The starting design is a 119-residue nanobody directed against an N-acetyltransferase from Gemella, of which the target sequence may be a single domain. All structures and binding outcomes described here are computed, and none has been measured in an experiment.

Target sequence: MEFRLNSTGEKLYFGDNENIANIYLLFPKKSDKVQVITKIYVDEQYRGQGIAGKLMATVVEYANKNNIKLEATCPYAISWFEKNNKDK

Starting nanobody sequence: EVQLLESGGGLVQPGGSLRLSCAASGRISDIILQAWFRQAPGKERELVSEIISSGQTFYADSVKGRFTISRDNSKNTLYLQMNSLKPEDTAVYYCNAFLRRSRIFRDYWGQGTLVTVSS

Here is the predicted structure of the unmutated complex.
Amino acid sequence: MEFRLNSTGEKLYFGDNENIANIYLLFPKKSDKVQVITKIYVDEQYRGQGIAGKLMATVVEYANKNNIKLEATCPYAISWFEKNNKDK
Amino acid sequence: EVQLLESGGGLVQPGGSLRLSCAASGRISDIILQAWFRQAPGKERELVSEIISSGQTFYADSVKGRFTISRDNSKNTLYLQMNSLKPEDTAVYYCNAFLRRSRIFRDYWGQGTLVTVSS
Repeated sequence: MEFRLNSTGEKLYFGDNENIANIYLLFPKKSDKVQVITKIYVDEQYRGQGIAGKLMATVVEYANKNNIKLEATCPYAISWFEKNNKDK
Repeated sequence: EVQLLESGGGLVQPGGSLRLSCAASGRISDIILQAWFRQAPGKERELVSEIISSGQTFYADSVKGRFTISRDNSKNTLYLQMNSLKPEDTAVYYCNAFLRRSRIFRDYWGQGTLVTVSS
């Protein structure tokens, strides 16, 4: 199972074509150093693999490496950050 | 290229303890997270515990305070210490590693080890 960051750095997705991906996380840029996690989609056939958590861990690593502040409007991401309380 | 091998499963009485190990072989670098999952008969596979690259850990509510995830980097081995075991913990336990390979992120799974909690 292979995931990729798109060319603009605003989408994580499964497979080799972001336009048809059955799994993705959207985190569009709000400003130069702020991005907002707006959606996480995981098709039902991929349940039981912890994929949403893997996408969150990936985007947090990316943001830390690039000095990006992450915000969230997606309910899963909001809950994930609340449990963490560290706001990575 | 990366292979995960679980061990330490077996039959144990309620209230007992087991320590699961997951030995990794191959190129283990750029770890995003490692995790333990389990699948009980007739149920969907569920996350038990995970440890992300920062060292931060997560536990399912059903195992909090009883299970401890840890990693020995010198041995490339992930552990799950399971205490105060209950019949509800009976399942096949799977080791999982999620790795960054440049711009690609890859998911690796072990074949599982059976844990049976019964008198």

Residues are numbered sequentially along each chain, not by an antibody scheme. CDR3 of the nanobody lies along the target's N-terminal strand, where F105 and D107 form backbone hydrogen bonds with target F3 and M1. Target K54, on a neighbouring helix, is met by binder L33, N96, F98 and D107. Further along that helix, binder I32 rests against target A57 and E61, and binder R100 forms a salt bridge with E61. Q56 in CDR2 reaches target N84, while framework residues cover the target's G48–G50 loop. This design is the current lead until a mutant surpasses it.

The first mutant combines I32L, R100A and F105W, which are predicted to weaken the association relative to the current lead. In CDR1, L32 keeps target E61 but leaves A57. In CDR3, A100 gives up the salt bridge to E61, and W105 hydrogen-bonds to that glutamate while losing target R4. Binder Q56 also loses its hydrogen bond to target N84. The cost cannot be assigned to any one mutation.

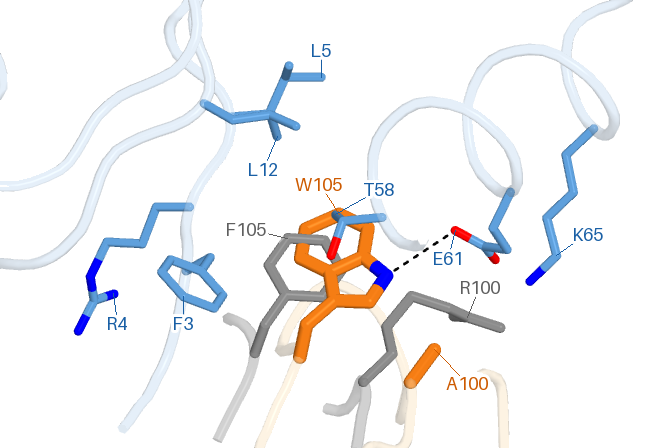
F105W and R100A near target F3, T58, E61 and K65, with old side chains in gray, new ones in orange and target residues in blue. Each close-up shows one of several predicted models, with close polar atoms joined by dashes; a bond that most other predictions lack is treated as absent in the text.

Q56T, if tested, should come out about level with the current lead. The shorter threonine only grazes target N84, to which the glutamine was hydrogen-bonded. That bond therefore seems to contribute little here, and the lead stands.

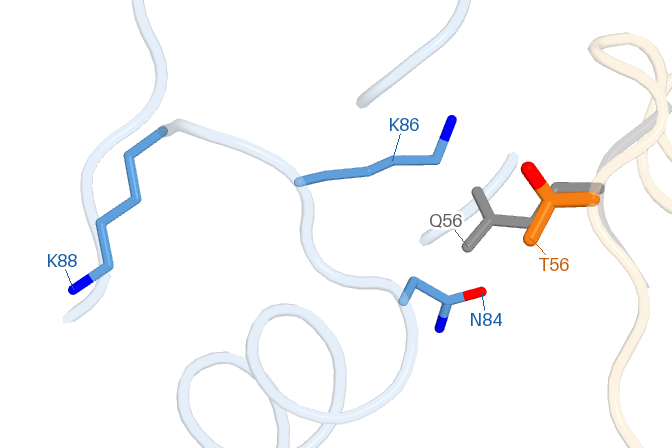
Q56T beside target N84, K86 and K88.

Together, I32G, S54R, R103K and F105Y push predicted binding sharply downward, and the mutant cannot be placed reliably on the target. Glycine removes the side chain that met target A57 and E61, and tyrosine adds a hydroxyl to the ring lying against target F3. Either could be costly, as could the new arginine in CDR2 or the replacement of R103, which bonded to the backbone of target L5.

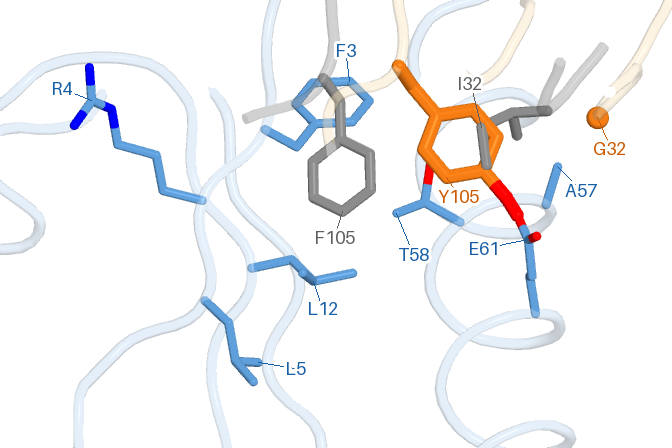
F105Y and I32G with target F3, R4, A57, T58 and E61.

R100S makes the modelled binder stick more tightly. The arginine paired with target E61 but also lay near the like charge of target K65, whereas serine makes no steady contact. Binder D30 now forms a salt bridge with K65 and binder S53 hydrogen-bonds to E61, although Q56 loses a hydrogen bond to target N84. Removing the long cation probably relieves repulsion and frees these target residues for other partners. This mutant becomes the current lead.

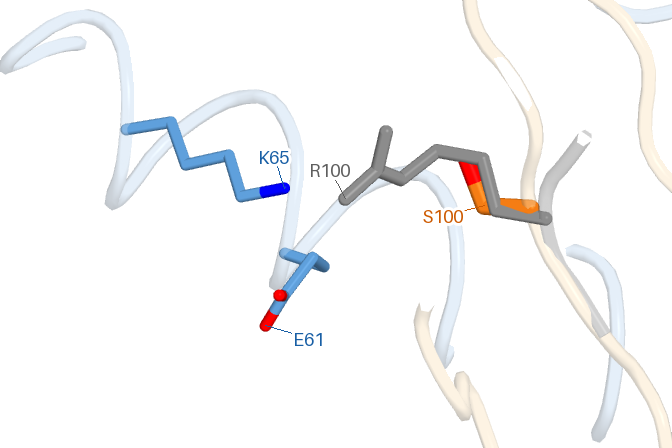
R100S beside target E61 and K65.

After Q56T, F58N and I104T, the predicted affinity is higher. In CDR2, N58 hydrogen-bonds to target N84 and lies against K83, which the phenylalanine only brushed, while T56 gives up a bond to the N84 backbone. In CDR3, T104 keeps the contact with target E2 and adds a hydrogen bond. Small polar side chains plausibly suit these polar patches, though their separate contributions are unknown. The D30 salt bridge to target K65 is lost. All three mutations are carried forward.

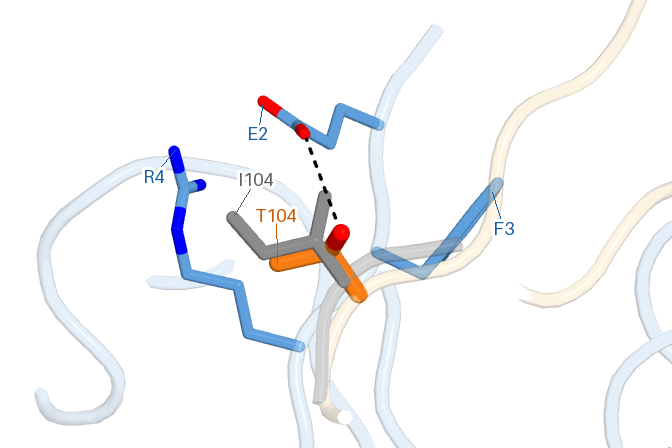
I104T beside target E2, F3 and R4.

With I52F, S53G, T56P and D107E, the computed hold on the target loosens greatly. F52 keeps target W80 and exchanges N84 for A57 and E61, G53 cannot keep the serine's hydrogen bond to E61, and P56 scarcely reaches target K86. E107 preserves the salt bridge to target K54, but binder L33 loses that lysine and I32 loses A57. Poorer packing along the helix may outweigh the new contacts.

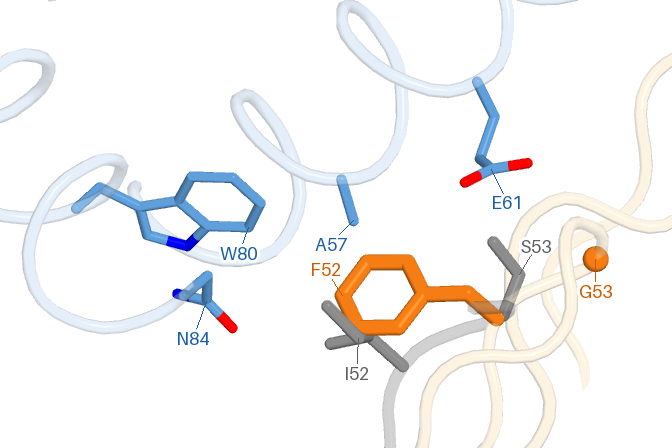
I52F and S53G with target A57, E61, W80 and N84.

Relative to the current lead, L33E, N58R, F98I and F105Q are predicted to weaken the association severely, leaving no dependable binding geometry. Both aromatic rings against target F3 are removed, a charge replaces the leucine beside target K54, and the asparagine bonded to target N84 is gone. Loss of hydrophobic packing is a likely cause.

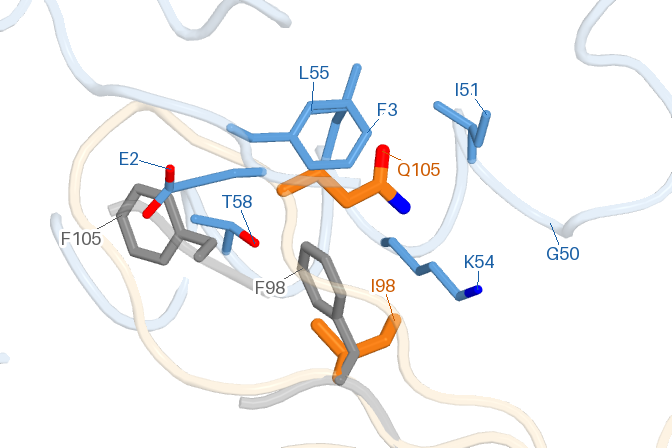
F105Q and F98I, overlaid on the current lead's pose, with target F3, K54, L55 and T58.

A mutant carrying I32L, L33I, Q34T and F105W is expected to come out roughly level with the current lead. L32 and I33 maintain hydrophobic contact with the target helix, both touching A57, and position 34 still makes no steady contact. W105 gains a hydrogen bond to target E61 but loses the backbone bond to F3, and binder R103 lets go of target L5. Gains and losses appear to cancel, and the lead is kept.

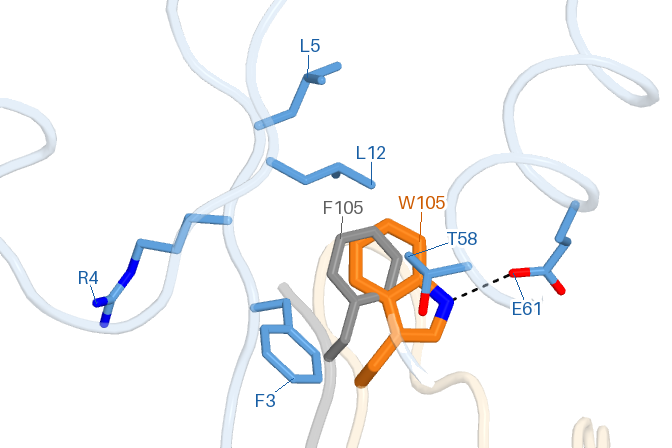
F105W with target F3, R4, L5, L12, T58 and E61.

F105I alone pushes predicted binding downward. Isoleucine still meets target F3 and T58, but loses R4, L12 and the backbone bond to F3. Binder R103 also detaches from target L5. Hydrophobicity alone seems insufficient at this position, where a broad ring probably fills the site better than a shorter, branched side chain.

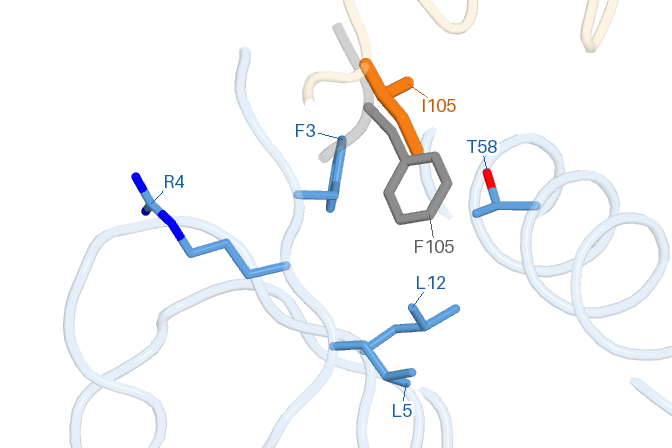
F105I with target F3, R4, L5, L12 and T58.

L33Q, T56I, N58F and N96S make the binder stick far less tightly in the prediction, and no convincing complex emerges. L33 and N96 both engaged target K54, one by packing and the other by a hydrogen bond. In CDR2, hydrophobic residues replace polar ones beside target N84. Disruption at either site could account for the result.

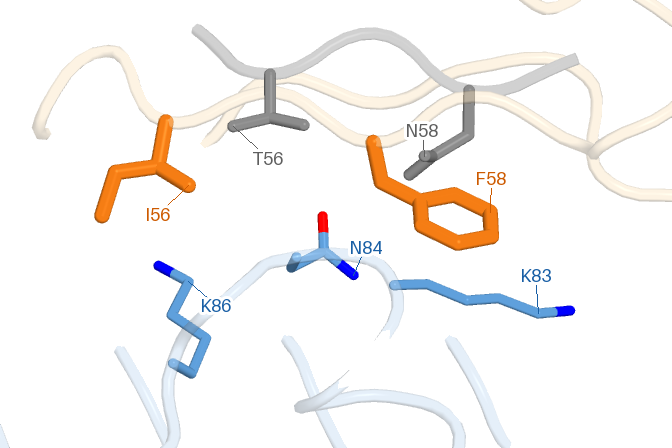
N58F and T56I beside target K83, N84 and K86.

After I32K, L33V, S53N and F98N, the predicted affinity is much lower, and the binder's position is uncertain. I32, L33 and F98 supplied nonpolar surface against target A57, T58, K54 and F3, and S53 bonded to target E61. Making that surface charged, smaller or polar probably undermines the centre of the interface.

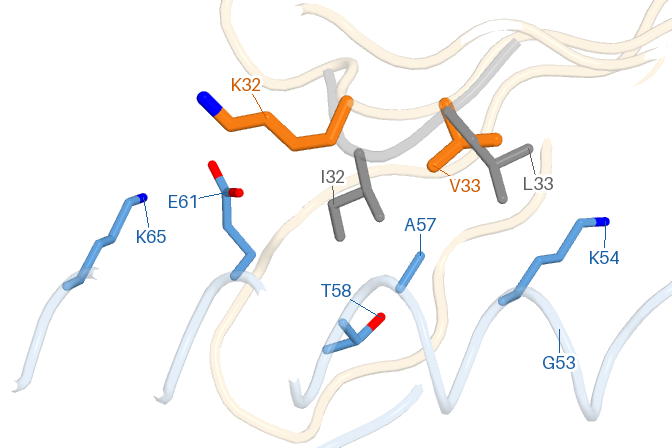
I32K and L33V, overlaid on the current lead's pose, with target K54, A57, T58 and E61.

With N96W, R103M and F105A, the modelled hold loosens drastically, again without a trustworthy placement. Alanine removes the ring that lay against target F3, L12 and T58, and tryptophan puts considerable bulk where asparagine bonded to target K54. Methionine cannot reproduce the arginine's side-chain bond to the backbone of target N6. These possible costs cannot be separated.

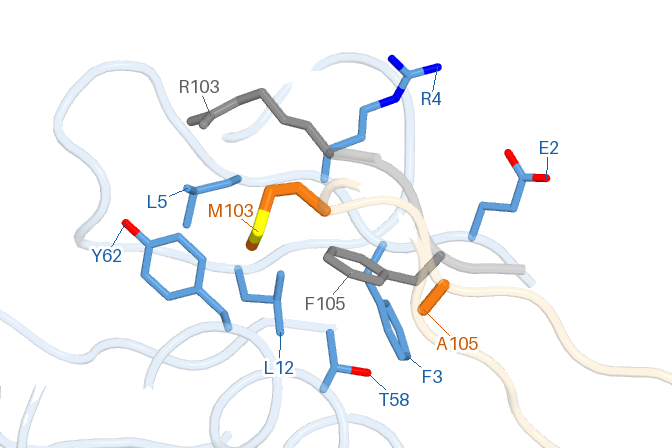
F105A and R103M with target F3, R4, L5, L12 and T58.

Relative to the current lead, L33V, I52F, R103V and F105W leave the predicted association essentially unaltered. W105 keeps the backbone bond to target F3, extends to Y62 and hydrogen-bonds to E61, while F52 lies against target G53, A57 and W80. In contrast, V33 only skims target K54, and V103 loses the bonds to target L5 and N6. The larger rings may compensate for the smaller valines. The lead does not change.

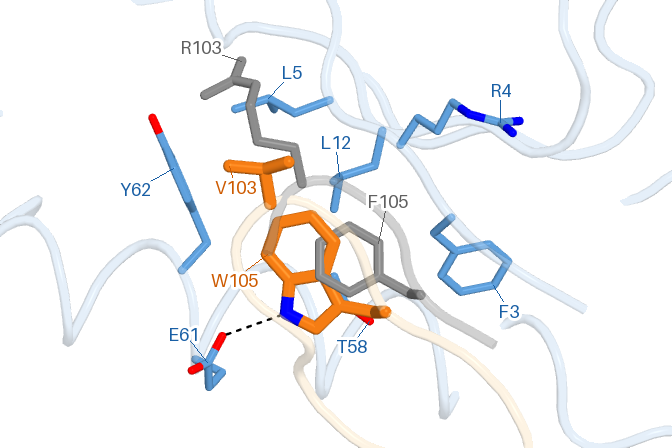
F105W and R103V with target F3, L5, L12, T58, E61 and Y62.

If tested, I32R, I52F and R103G should come out far behind the current lead. R32 trades packing against target A57 and T58 for a salt bridge to E61, F52 reaches target G53, M56 and A57 as well as W80, and G103 has no steady contact. The binder shifts, and N58 loses target K83 and N84. The new contacts apparently do not repay those surrendered.

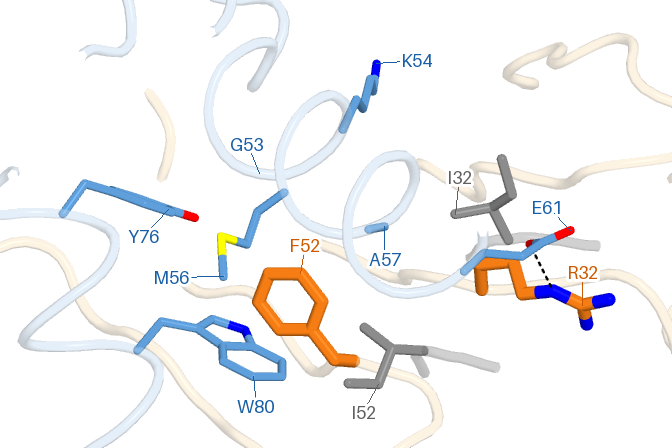
I52F and I32R with target G53, M56, A57, E61 and W80.

I32N, N58W, R103Y and T104R drive predicted binding steeply downward, with no well-defined complex. Asparagine puts a polar group where isoleucine met target A57, and bulky residues replace the small hydrogen-bonding partners of target N84 and E2. R104 could in principle pair with E2, but might be repelled by target R4. Which mutation matters most is unresolved.

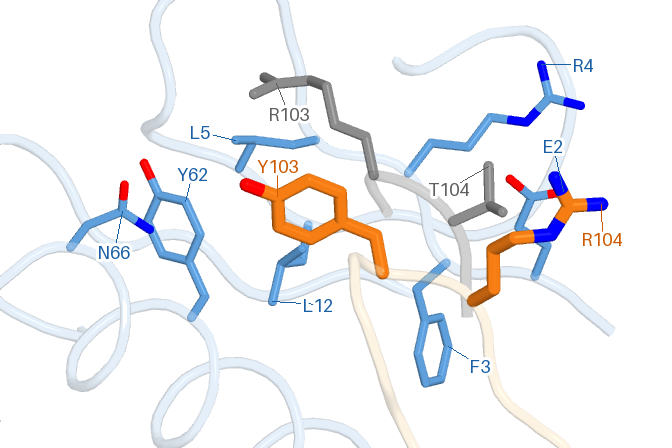
R103Y and T104R with target E2, R4, L5 and Y62.

I52F by itself is predicted to make the binder stick much less tightly. The ring keeps target W80 and exchanges N84 for A57, while binder S53 loses its bond to target E61 and binder N58 loses target K83. The extra bulk may displace neighbouring CDR2 residues in this background, but the contacts do not fully explain so large a drop.

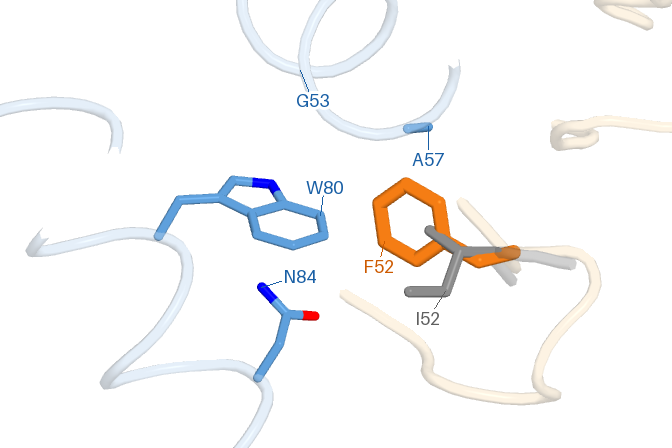
I52F with target G53, A57, W80 and N84.

After I28T, I52F, S102G and F105W, the predicted affinity is higher. W105 retains the backbone bond to target F3, adds L5 and Y62 to its packing and hydrogen-bonds to E61, which binder S53 releases. F52 lies against target G53, A57 and W80, and framework L47 gains a backbone bond to target G48. Positions 28 and 102 make no steady contact before or after, though glycine may help CDR3 adjust. Since I52F alone is unfavourable, its effect seems to depend on its companions, possibly W105. All four mutations enter the current lead.

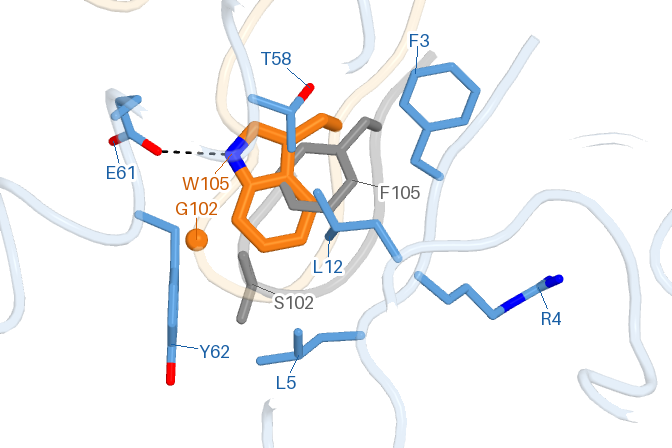
F105W and S102G with target F3, L5, L12, T58, E61 and Y62.

With S54I, T104A and D107I, the computed hold loosens greatly. I107 still touches target K54 but loses the salt bridge and the bonds to target M1. A104 cannot hydrogen-bond to target E2, and I54 exchanges a bond to target N84 for contact with W80. The binder shifts, and F98 leaves target F3. These polar contacts probably help to keep it in register.

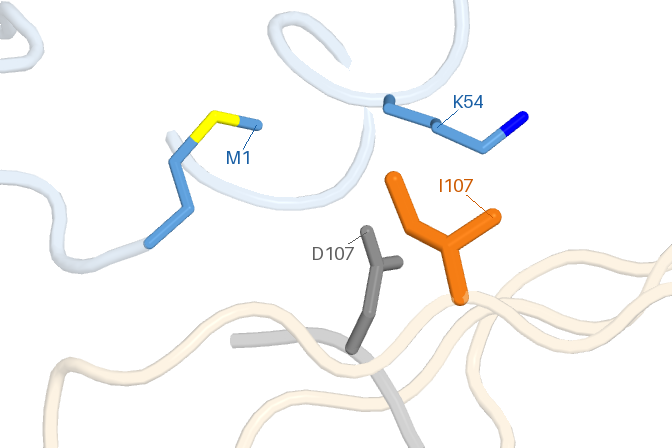
D107I beside target M1 and K54.

The best design overall is thus the lead carrying I28T, I52F, Q56T, F58N, R100S, S102G, I104T and F105W. It is predicted to bind far better than the starting design, with a confidently modelled interface.

Final nanobody sequence: EVQLLESGGGLVQPGGSLRLSCAASGRTSDIILQAWFRQAPGKERELVSEIFSSGTTNYADSVKGRFTISRDNSKNTLYLQMNSLKPEDTAVYYCNAFLSRGRTWRDYWGQGTLVTVSS

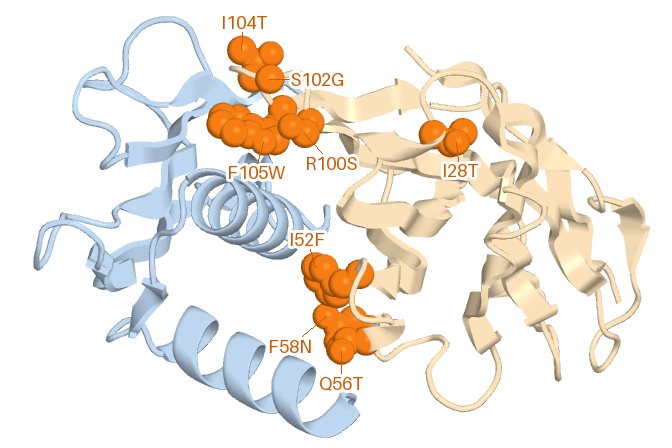
The whole final complex, with the target in pale blue, the binder in pale orange and the side chains that differ from the start as orange spheres.

For this target, the predictions favour a CDR3 that pairs with the N-terminal strand and places a large aromatic side chain at binder position 105, against target F3, L12 and T58. Phenylalanine serves, and tryptophan can also reach target Y62 and E61, although it is never examined alone. Around target K54 and A57, they favour aliphatic residues at binder positions 32 and 33, together with F98, the hydrogen bond from N96 and the salt bridge from D107. Small polar residues suit the periphery: S100 near target E61, T104 at target E2, and S54 and T56 near target N84. N58 arrives in an improved mutant but is not among the final contacts.

The clearest things to avoid are arginine at binder position 100 near target K65, isoleucine in place of the ring at 105, and phenylalanine at 52 without accompanying changes. Polar or charged residues at 32, 33 and 98, and nonpolar ones at 104 and 107 in combination, are also disfavoured by the predictions, although that evidence comes only from mutants with several mutations.